Fitting an antibody to a GCN5-related N-acetyltransferase

A surface that mixes charged side chains, exposed backbone and small nonpolar patches poses a chemical problem: a binder must cover the nonpolar parts while compensating the polar groups for the water they lose. Here that surface belonged to a GCN5-related N-acetyltransferase from Bacillota, and the binder was an antibody Fv. All structures and outcomes below were predicted by computer, and none was checked by experiment.

Target sequence: MGTKNLSKIEIALEHSLFIVSLWDHDKLIGFGRIIGDEGITYVVSDIMVDPDYQRNGLGKVIMREIDSYLNKNTDEYAYVLLIANKPADRLYSQFGFDYVTPNSCGMKRKQNKV

Starting antibody: VH: QVQLQESGPGLVKPSETLSLTCTVSGFEDDDSEWHWVRQAPGKGLEWLGVILFLGLAFYNTPFTSRLTISVDTSKNQFSLKLSSVTAADTAVYYCARADDDDDTHWGQGTLVTVSS VL: EIVLTQSPDFQSVTPKEKVTITCRASQSVYANLHWYQQKPDQSPKLLIKHAKDLQSGIPSRFSGSGSGTDFTLTINSLEAEDAATYYCQQDYSIPFTFGQGTKLEIK

Here is the predicted structure of the unmutated complex.
Amino acid sequence: MGTKNLSKIEIALEHSLFIVSLWDHDKLIGFGRIIGDEGITYVVSDIMVDPDYQRNGLGKVIMREIDSYLNKNTDEYAYVLLIANKPADRLYSQFGFDYVTPNSCGMKRKQNKV
Amino acid sequence: QVQLQESGPGLVKPSETLSLTCTVSGFEDDDSEWHWVRQAPGKGLEWLGVILFLGLAFYNTPFTSRLTISVDTSKNQFSLKLSSVTAADTAVYYCARADDDDDTHWGQGTLVTVSS
Amino acid sequence: EIVLTQSPDFQSVTPKEKVTITCRASQSVYANLHWYQQKPDQSPKLLIKHAKDLQSGIPSRFSGSGSGTDFTLTINSLEAEDAATYYCQQDYSIPFTFGQGTKLEIK
């Protein structure tokens, strides 16, 4: 998830449309979520697997849950997107995600230091 | 170089538990899906279930109450137990290894006959 | 559950001719559709992964196409050793499923 304020994390979880978490006893080993407006725009975000548990198929488990939610809750006109860190783009393509280039591109706002 | 070999009893009585083991050799990576598939005589392939190296398993719907797939990482083995068998469970049983980046490897298959 | 329906169930074919086998999924599987060959008394052998990706060691006369719900396996010039049963398989959604199979024989 990168560096985040704990109170902002609680708000983010509360406002997520859908959350997937994988646990090994008390240890969170996998995570993913969907945010959006439930009508038009959805963002798949924070897909992650604990480094010690990577390369064990858990990314597909998370994405199947994400995909199931999208199939049940979106229509053909929904705008569903994500930013893929390579090489995770291969995983996402198995669930119908495709590159928007060259017709469009992703842009990230550089935030000011406080 | 990955090799899979099914082993277990070839004959099982009705109502008993069918138990098979798949022994894996030549693999050097834990990033794999381990499947059981069966084929009744003269019929098509039927997927039974999959287990990930950590023990997370998923089963085909008709088998959820009678099928258990498990893994023993210390022996490089994964196993199938199918309880309450009938003649309809007579089939060749295959184990298979799938990998995202690699070919899929299959065992030779073992015929299990359910008969009184 | 995603049902895969193959066509034809059976085909008797002259060597050197082009063979086409289709697989239709009951709902989209994107490109998560794979083709297997199974000869009598042998284990299945993966030919094509992800609809179009020819596997190492498989002759170039085999090719795959399609996405979503409609998929095709093509053998451009049939050889005698291609007599086998062919299955499509999806791993998009659990439970994973196979098509019913297409048996090819040599005339």
């Amino acid at each position: 998830m990168g560096t985040k304020n704990l109170s902002k994390i609680e708000i983010a979880l509360e406002h997520s449309l859908f959350i997937v978490s994988l646990w090994d006893h008390d240890k969170l080993i996998g995570f993913g979520r969907i945010i959006g407006d439930e009508g038009i725009t959805y963002v798949v975000s924070d897909i992650m697997v604990d480094p010690d548990y990577q390369r064990n198929g858990l990314g597909k488990v998370i994405m199947r849950e994400i995909d199931s939610y999208l199939n049940k809750n979106t229509d053909e006109y929904a705008y569903v997107l994500l930013i893929a860190n390579k090489p995770a783009d291969r995983l996402y393509s198995q669930f119908g995600f495709d590159y928007v280039t060259p017709n469009s591109c992703g842009m990230k706002r550089k935030q000011n230091k406080v | 170089q990955v090799q899979l070999q099914e082993s277990g009893p070839g004959l099982v009585k009705p109502s008993e538990t069918l138990s098979l083991t798949c022994t894996v050799s030549g693999f050097e990576d834990d990033d794999s899906e381990w499947h059981w598939v069966r084929q009744a005589p003269g019929k098509g392939l039927e997927w039974l279930g999959v287990i990930l190296f950590l023990g997370l398993a998923f089963y085909n719907t008709p088998f959820t109450s009678r099928l258990t797939i498990s893994v023993d990482t210390s022996k490089n083995q994964f196993s199938l137990k199918l309880s309450s068998v009938t003649a309809a469970d007579t089939a060749v049983y295959y184990c298979a290894r799938a990998d995202d980046d690699d070919d899929t490897h299959w065992g030779q298959g073992t015929l299990v006959t359910v008969s009184s | 559950e995603i049902v895969l329906t193959q066509s034809p169930d059976f085909q008797s074919v002259t060597p050197k001719e082009k063979v086409t086998i289709t697989c239709r999924a009951s709902q989209s599987v994107y490109a998560n559709l794979h083709w297997y060959q199974q000869k009598p008394d042998q284990s299945p052998k993966l030919l094509i992964k992800h609809a179009k990706d020819l596997q190492s060691g498989i002759p170039s006369r085999f090719s795959g196409s399609g996405s979503g719900t409609d998929f095709t396996l093509t053998i451009n010039s049939l050889e005698a050793e291609d007599a086998a049963t062919y299955y499509c398989q999806q791993d998009y959604s659990i439970p994973f499923t196979f098509g019913q199979g297409t048996k090819l024989e040599i005339k």

Numbering runs sequentially along each chain. Residues marked heavy or light belong to the antibody, and all others to the target. Each round altered the baseline, the best design so far.

Round 1. Heavy L54P and L56I with light Y92R and I94Y made predicted binding weaker. The swaps changed two leucines in CDR-H2, and added a charge and moved an aromatic ring in CDR-L3. Neither this variant nor the starting antibody could be placed reliably on the target, so contacts could not explain the loss.

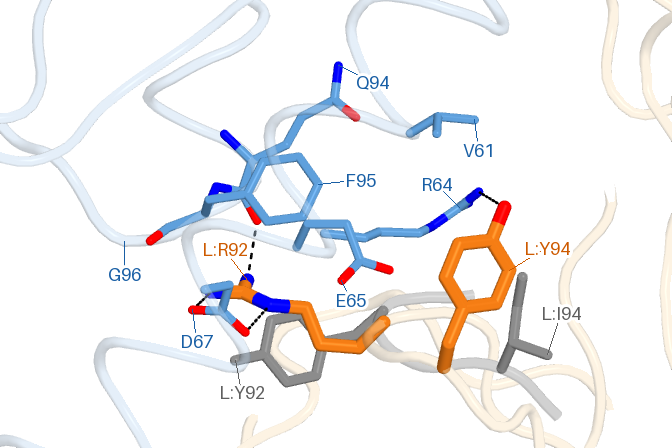
Light Y92R and I94Y near target Arg64, Asp67 and Phe95, with old side chains gray, new ones orange and target residues blue. Dashes in these pictures mark polar contacts in a single prediction; the text counts only contacts that most of the models share.

Round 2. With heavy D29I, D31Y and E33R plus light Y92F, engagement with the target likely faded. Three acids left CDR-H1, and light Tyr92 lost its hydroxyl. The binding geometry remained uncertain, and no single swap could be blamed.

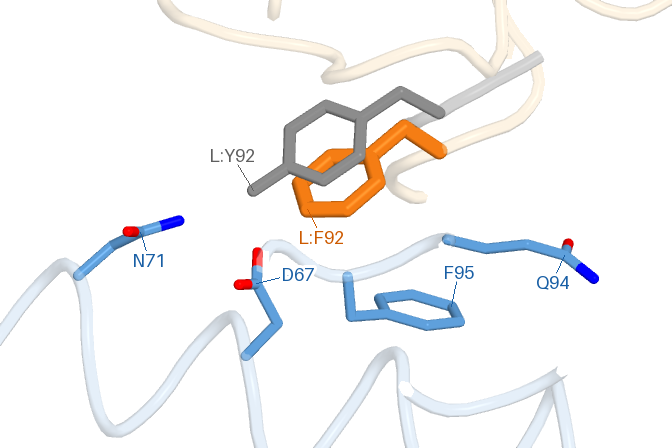
Light Y92F near target Asp67, Asn71, Gln94 and Phe95.

Round 3. When the binder acquired heavy L56I alone, the modelled complex was less stable. Isoleucine keeps leucine's size but branches nearer the backbone. That may have suited CDR-H2 poorly, though no dependable structure supported the idea.

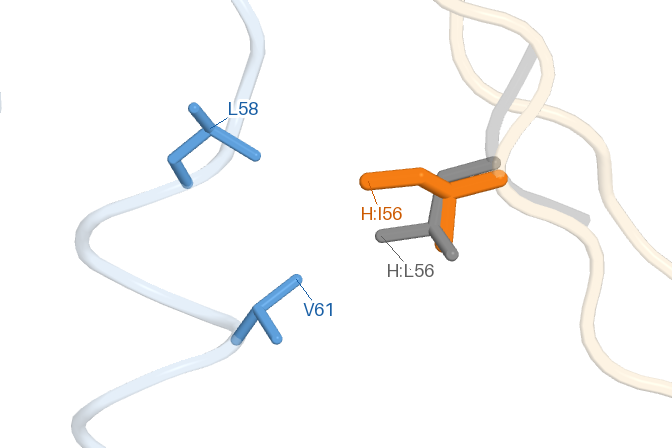
Heavy L56I near target Leu58 and Val61.

Round 4. As a result of heavy L52Y, L56I and F58Y with light Y92R, predicted affinity was lost. Again no trustworthy interface emerged. Because the set included heavy L56I, already unfavorable alone, it said little about the other swaps.

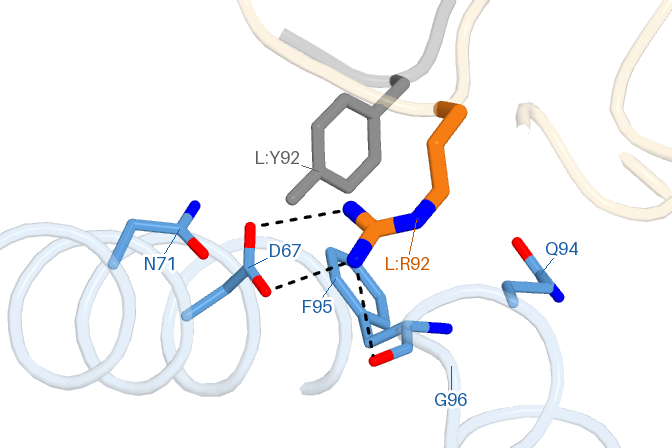
Light Y92R near target Asp67, Asn71 and Phe95.

Round 5. Heavy D31E, L52F and F58V with light Y30G weakened computed binding. One aromatic ring was added and two were removed, possibly costing packing surface, but the antibody's placement was too uncertain to tell.

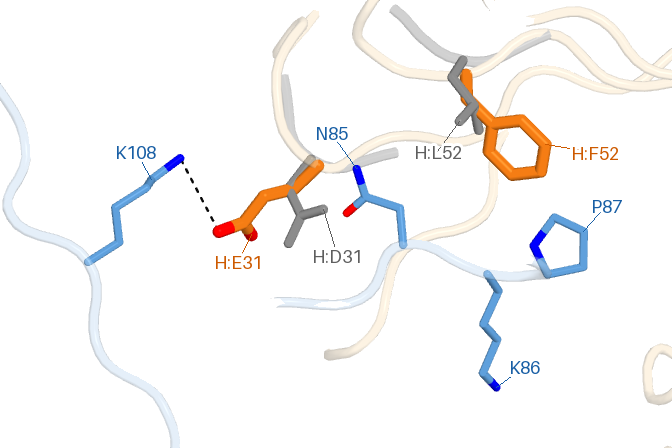
Heavy D31E and L52F near target Asn85, Lys86, Pro87 and Lys108, with the old binder laid onto the new pose.

Round 6. For the variant carrying heavy D30W and F53L with light Y92N and F96E, engagement likely diminished. CDR-L3 traded two rings for polar groups, with no reliable contacts to interpret. The starting antibody remained the baseline.

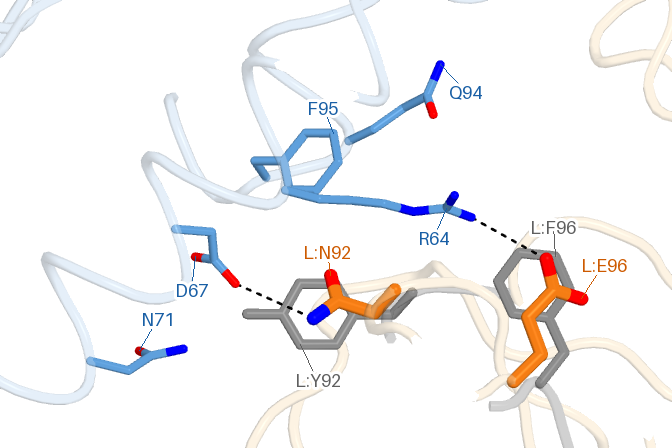
Light Y92N and F96E near target Arg64, Asp67 and Phe95.

Round 7. Once the binder acquired heavy D30S, the complex was predicted to be more stable. The antibody now took a defined position, in which heavy Ser30 of CDR-H1 hydrogen-bonded to the backbone of target Arg55. A small, neutral hydroxyl probably approached this target loop more easily than a strongly hydrated carboxylate. The swap was kept.

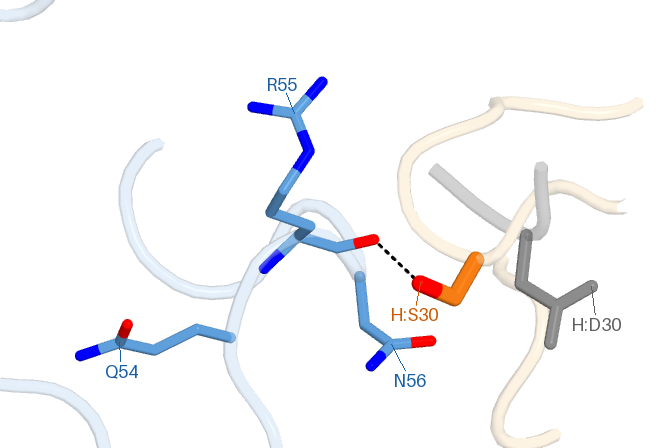
Heavy D30S beside target Gln54, Arg55 and Asn56.

Round 8. As a result of heavy S32G and L52Y with light N32L and D91N, a great deal of predicted affinity was gained. Heavy Ser32 had lacked a lasting contact, whereas the glycine backbone hydrogen-bonded to Asn56, perhaps because losing the side chain allowed a closer approach. Heavy Leu52 had only grazed the target, but tyrosine lay against Gly57 and Val61 and hydrogen-bonded to Arg64. Light Leu32 still rested on Gln94, though without asparagine's hydrogen bond, and light Asn91 preserved a backbone bond to Arg64. Elsewhere, heavy Leu54 left Asn56, and heavy Asp100 exchanged its Lys60 salt bridge for packing on Arg55 and hydrogen bonds with Gly57 and Lys60. All four swaps entered the baseline, their separate contributions unknown.

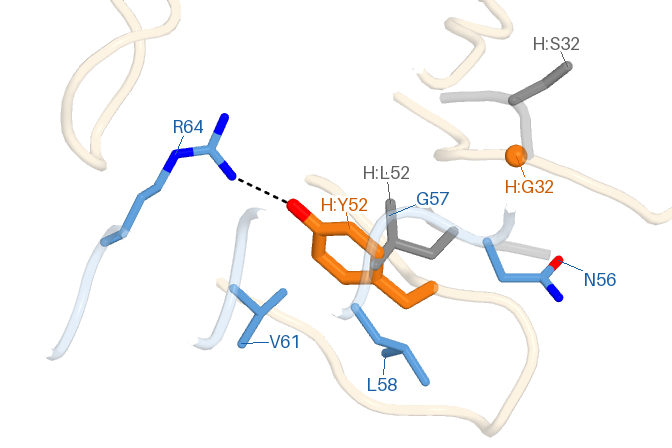
Heavy L52Y and S32G beside target Asn56, Gly57, Val61 and Arg64.

Round 9. Light Y92R made predicted binding stronger. In CDR-L3, the tyrosine had hydrogen-bonded to Asp67 and Asn71, bonded through its backbone to Arg64, and leaned on Asp67 and Phe95. Arginine instead formed a salt bridge with Asp67, while light Tyr30 gained packing and a hydrogen bond to the same acid. Charge pairing plausibly helped in this setting, although the swap had belonged to losing combinations in rounds 1 and 4. It was carried forward.

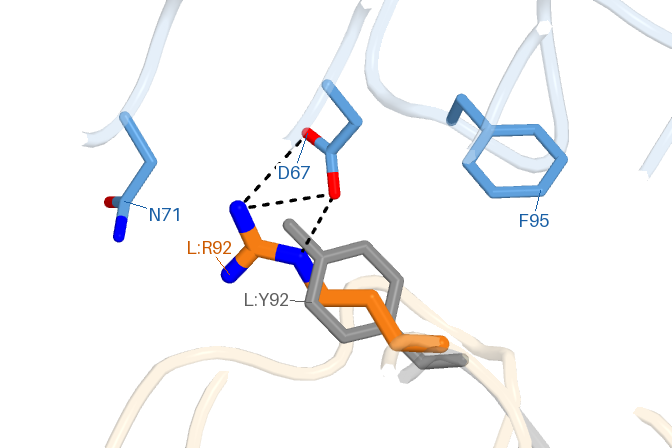
Light Y92R beside target Asp67, Asn71 and Phe95.

Round 10. The light I94Y variant's engagement with the target likely remained steady. The isoleucine had made no persistent contact, while tyrosine packed against Arg64 and hydrogen-bonded to it, and heavy Glu33 gained a salt bridge with Lys60. These additions may only have repaid the cost of displacing water. The baseline stood.

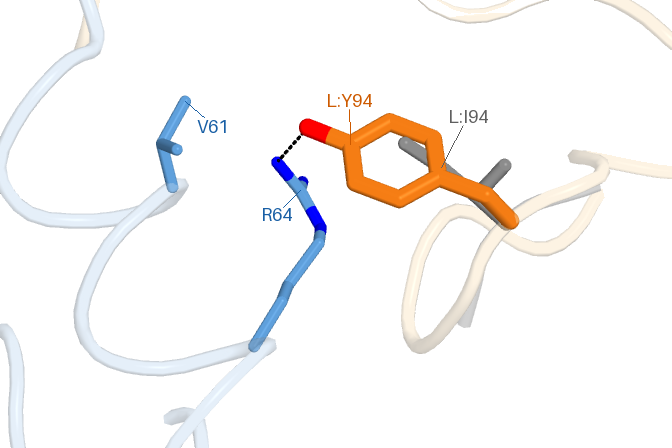
Light I94Y beside target Val61 and Arg64.

Round 11. When the binder acquired light F96Y, the modelled complex was far less stable. This CDR-L3 ring still lay against Arg64, which gained a hydrogen bond to the tyrosine and a salt bridge with heavy Glu33. However, the backbone bonds from heavy Gly32 to Asn56 and from light Asn91 to Arg64 disappeared. Accommodating one hydroxyl apparently disturbed both chains, and phenylalanine stayed.

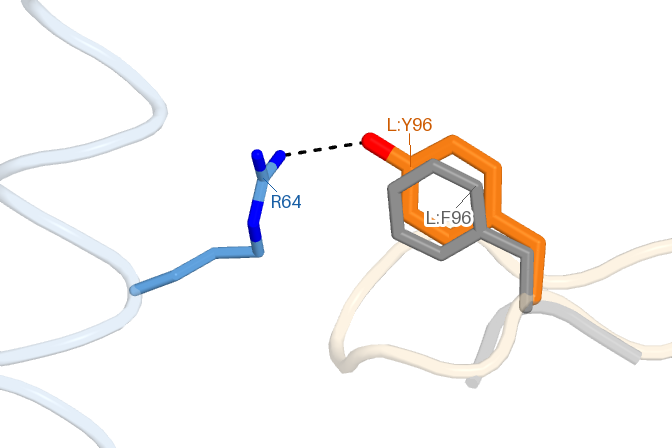
Light F96Y beside target Arg64.

Round 12. As a result of light L32V, much predicted affinity was lost. In the baseline, this CDR-L1 leucine now covered both Gln94 and Phe95, but valine reached only Gln94. The shorter side chain probably left a gap over the target's aromatic ring, so leucine was retained.

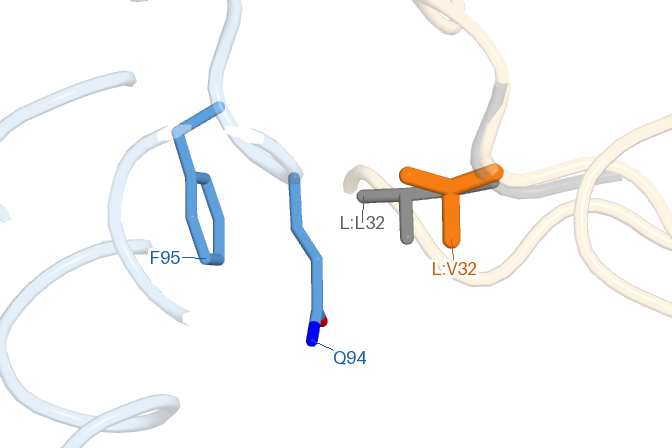
Light L32V beside target Gln94 and Phe95.

Round 13. Heavy D31E and F53V with light A31T and S93D strengthened computed binding. The longer acid at heavy position 31 shifted its packing from Asn56 to Arg55, and heavy Gly32 added a backbone-to-backbone hydrogen bond with Arg55. Heavy Val53 sat against Asn56 and Leu58, where phenylalanine had met target Tyr53 and Asn56. Light Thr31 made no steady contact and light Asp93 merely brushed Arg64. A closer fit of the heavy chain was a plausible cause, but no swap was isolated, and all four were kept.

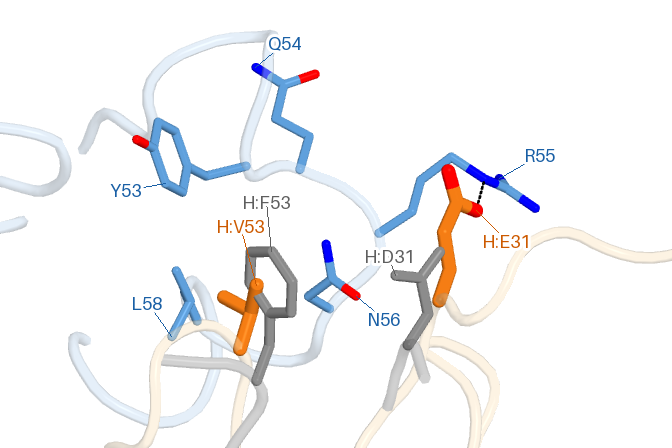
Heavy F53V and D31E beside target Tyr53, Arg55, Asn56 and Leu58.

Round 14. The heavy L54P variant's engagement likely stayed level. Proline gave up the CDR-H2 leucine's packing on target Asp24 and Tyr53, and heavy Tyr52 lost its packing on Leu58. Meanwhile Lys60 gained a salt bridge with heavy Glu33 and switched its backbone partner from heavy Asp100 to heavy Asp99. Gains and losses may have cancelled, and the swap was not adopted.

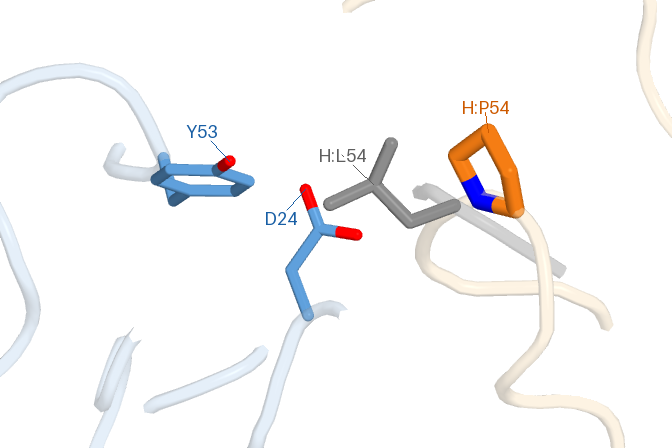
Heavy L54P near target Asp24 and Tyr53.

Round 15. With heavy E33R and L54P plus light N91Q and D93S, the complex was predicted to be about as stable as before. Heavy Arg33 brought a positive charge close to Lys60, and light positions 91 and 92, both backbone-bonded to Arg64 in the baseline, lost those bonds. Heavy Pro54 scarcely met the target, but heavy Val53 moved from Asn56 onto Asp24 and Tyr53, and the heavy Gly55 backbone bonded to Asp24. This rearrangement perhaps offset the penalties. The baseline was unchanged.

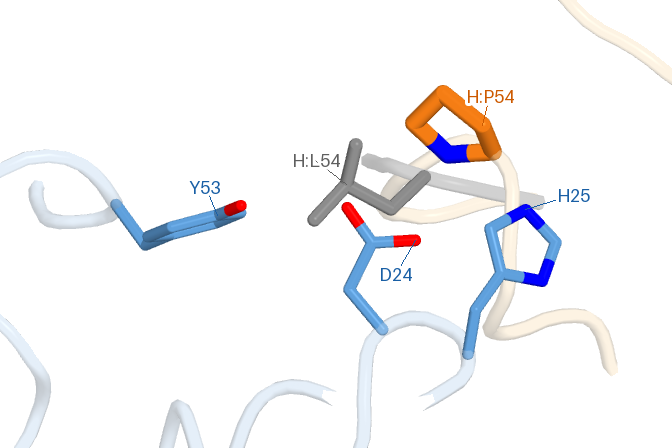
Heavy L54P near target Asp24, His25 and Tyr53.

Round 16. As a result of heavy D100Y with light L32S, N91E and R92K, predicted affinity fell sharply. In CDR-H3, tyrosine still lay on Arg55 but lacked aspartate's hydrogen bonds with Gly57 and Lys60. Light Ser32 bonded to the Gln94 backbone but lost leucine's packing, echoing round 12. Light Lys92 kept the Asp67 salt bridge without the backbone bond to Arg64. New salt bridges from light Glu91 to Lys60 and Arg64 apparently could not compensate, and the set was discarded.

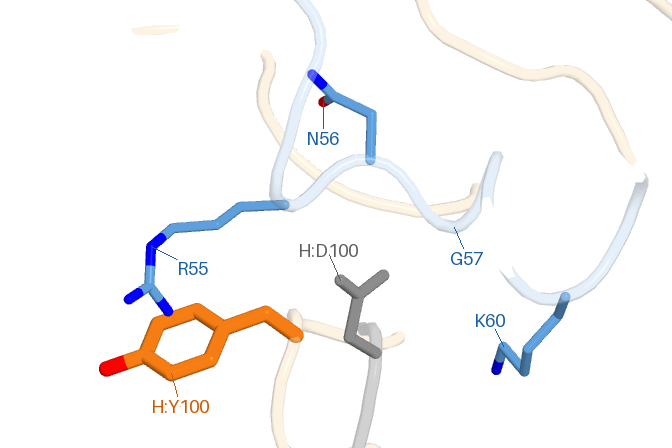
Heavy D100Y beside target Arg55, Asn56, Gly57 and Lys60.

Round 17. Light D93R left predicted binding essentially unchanged. Aspartate had skimmed Arg64, and arginine made only glancing contact with Arg64, Asp67, Ser68 and Asn71. Tolerance of a charge reversal suggested a position largely exposed to water. Aspartate remained.

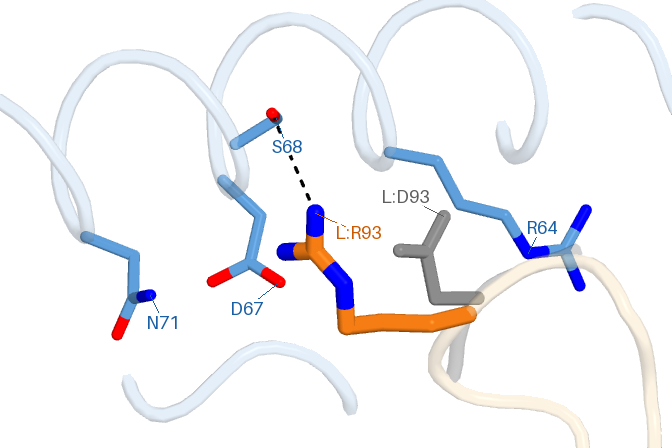
Light D93R near target Arg64, Asp67, Ser68 and Asn71.

Round 18. The light Y30Q variant's engagement likely faded greatly. This CDR-L1 tyrosine had hydrogen-bonded to Asp67 while spreading across Asp67, Gln94, Phe95 and Gly96. Glutamine held only Phe95 and Gly96, although light His50 gained packing on Gln94. A flexible amide seemed unable to replace a broad ring tipped with a hydroxyl, and tyrosine stayed.

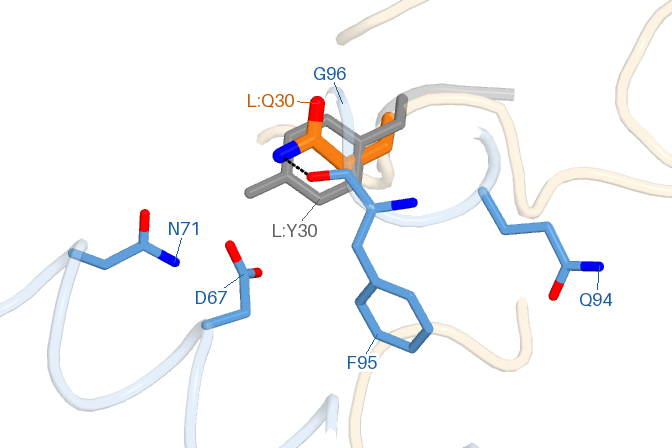
Light Y30Q beside target Asp67, Gln94, Phe95 and Gly96.

The best design was the one from round 13. It carried heavy D30S, D31E, S32G, L52Y and F53V, and light A31T, N32L, D91N, Y92R and S93D. Its predicted binding was far stronger than that of the starting antibody, and its interface was modelled with confidence.

Final antibody: VH: QVQLQESGPGLVKPSETLSLTCTVSGFEDSEGEWHWVRQAPGKGLEWLGVIYVLGLAFYNTPFTSRLTISVDTSKNQFSLKLSSVTAADTAVYYCARADDDDDTHWGQGTLVTVSS VL: EIVLTQSPDFQSVTPKEKVTITCRASQSVYTLLHWYQQKPDQSPKLLIKHAKDLQSGIPSRFSGSGSGTDFTLTINSLEAEDAATYYCQQNRDIPFTFGQGTKLEIK

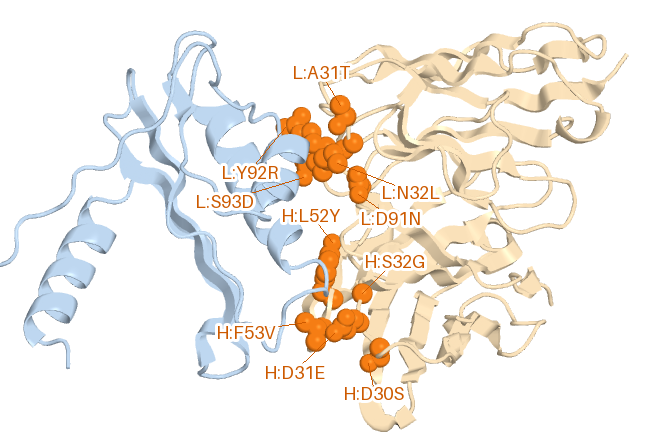
The final complex, with the target pale blue, the binder pale orange and side chains that differ from the start as orange spheres.

The predictions favored a heavy chain fitted closely around the target's Arg55 to Gly57 loop. That meant a small, neutral serine at heavy position 30, with heavy Glu31 for packing and heavy Gly32 and Asp100 for hydrogen bonds. Heavy Tyr52 and Val53 covered the nonpolar patch at Leu58 and Val61. Heavy Asp101 and Asp102 paired with Arg90 and Lys60 respectively, though neither was varied.

On the light chain, the predictions favored tyrosine at position 30 and a nonpolar side chain with leucine's reach at 32 to cover Gln94 and Phe95, arginine at 92 to pair with Asp67, and phenylalanine at 96 against Arg64. Light positions 93 and 94 and heavy position 54 tolerated the swaps tried. The changes to avoid were shrinking light Tyr30 or Leu32, adding a hydroxyl to light Phe96, and accepting extra salt bridges at the expense of close packing and backbone hydrogen bonds.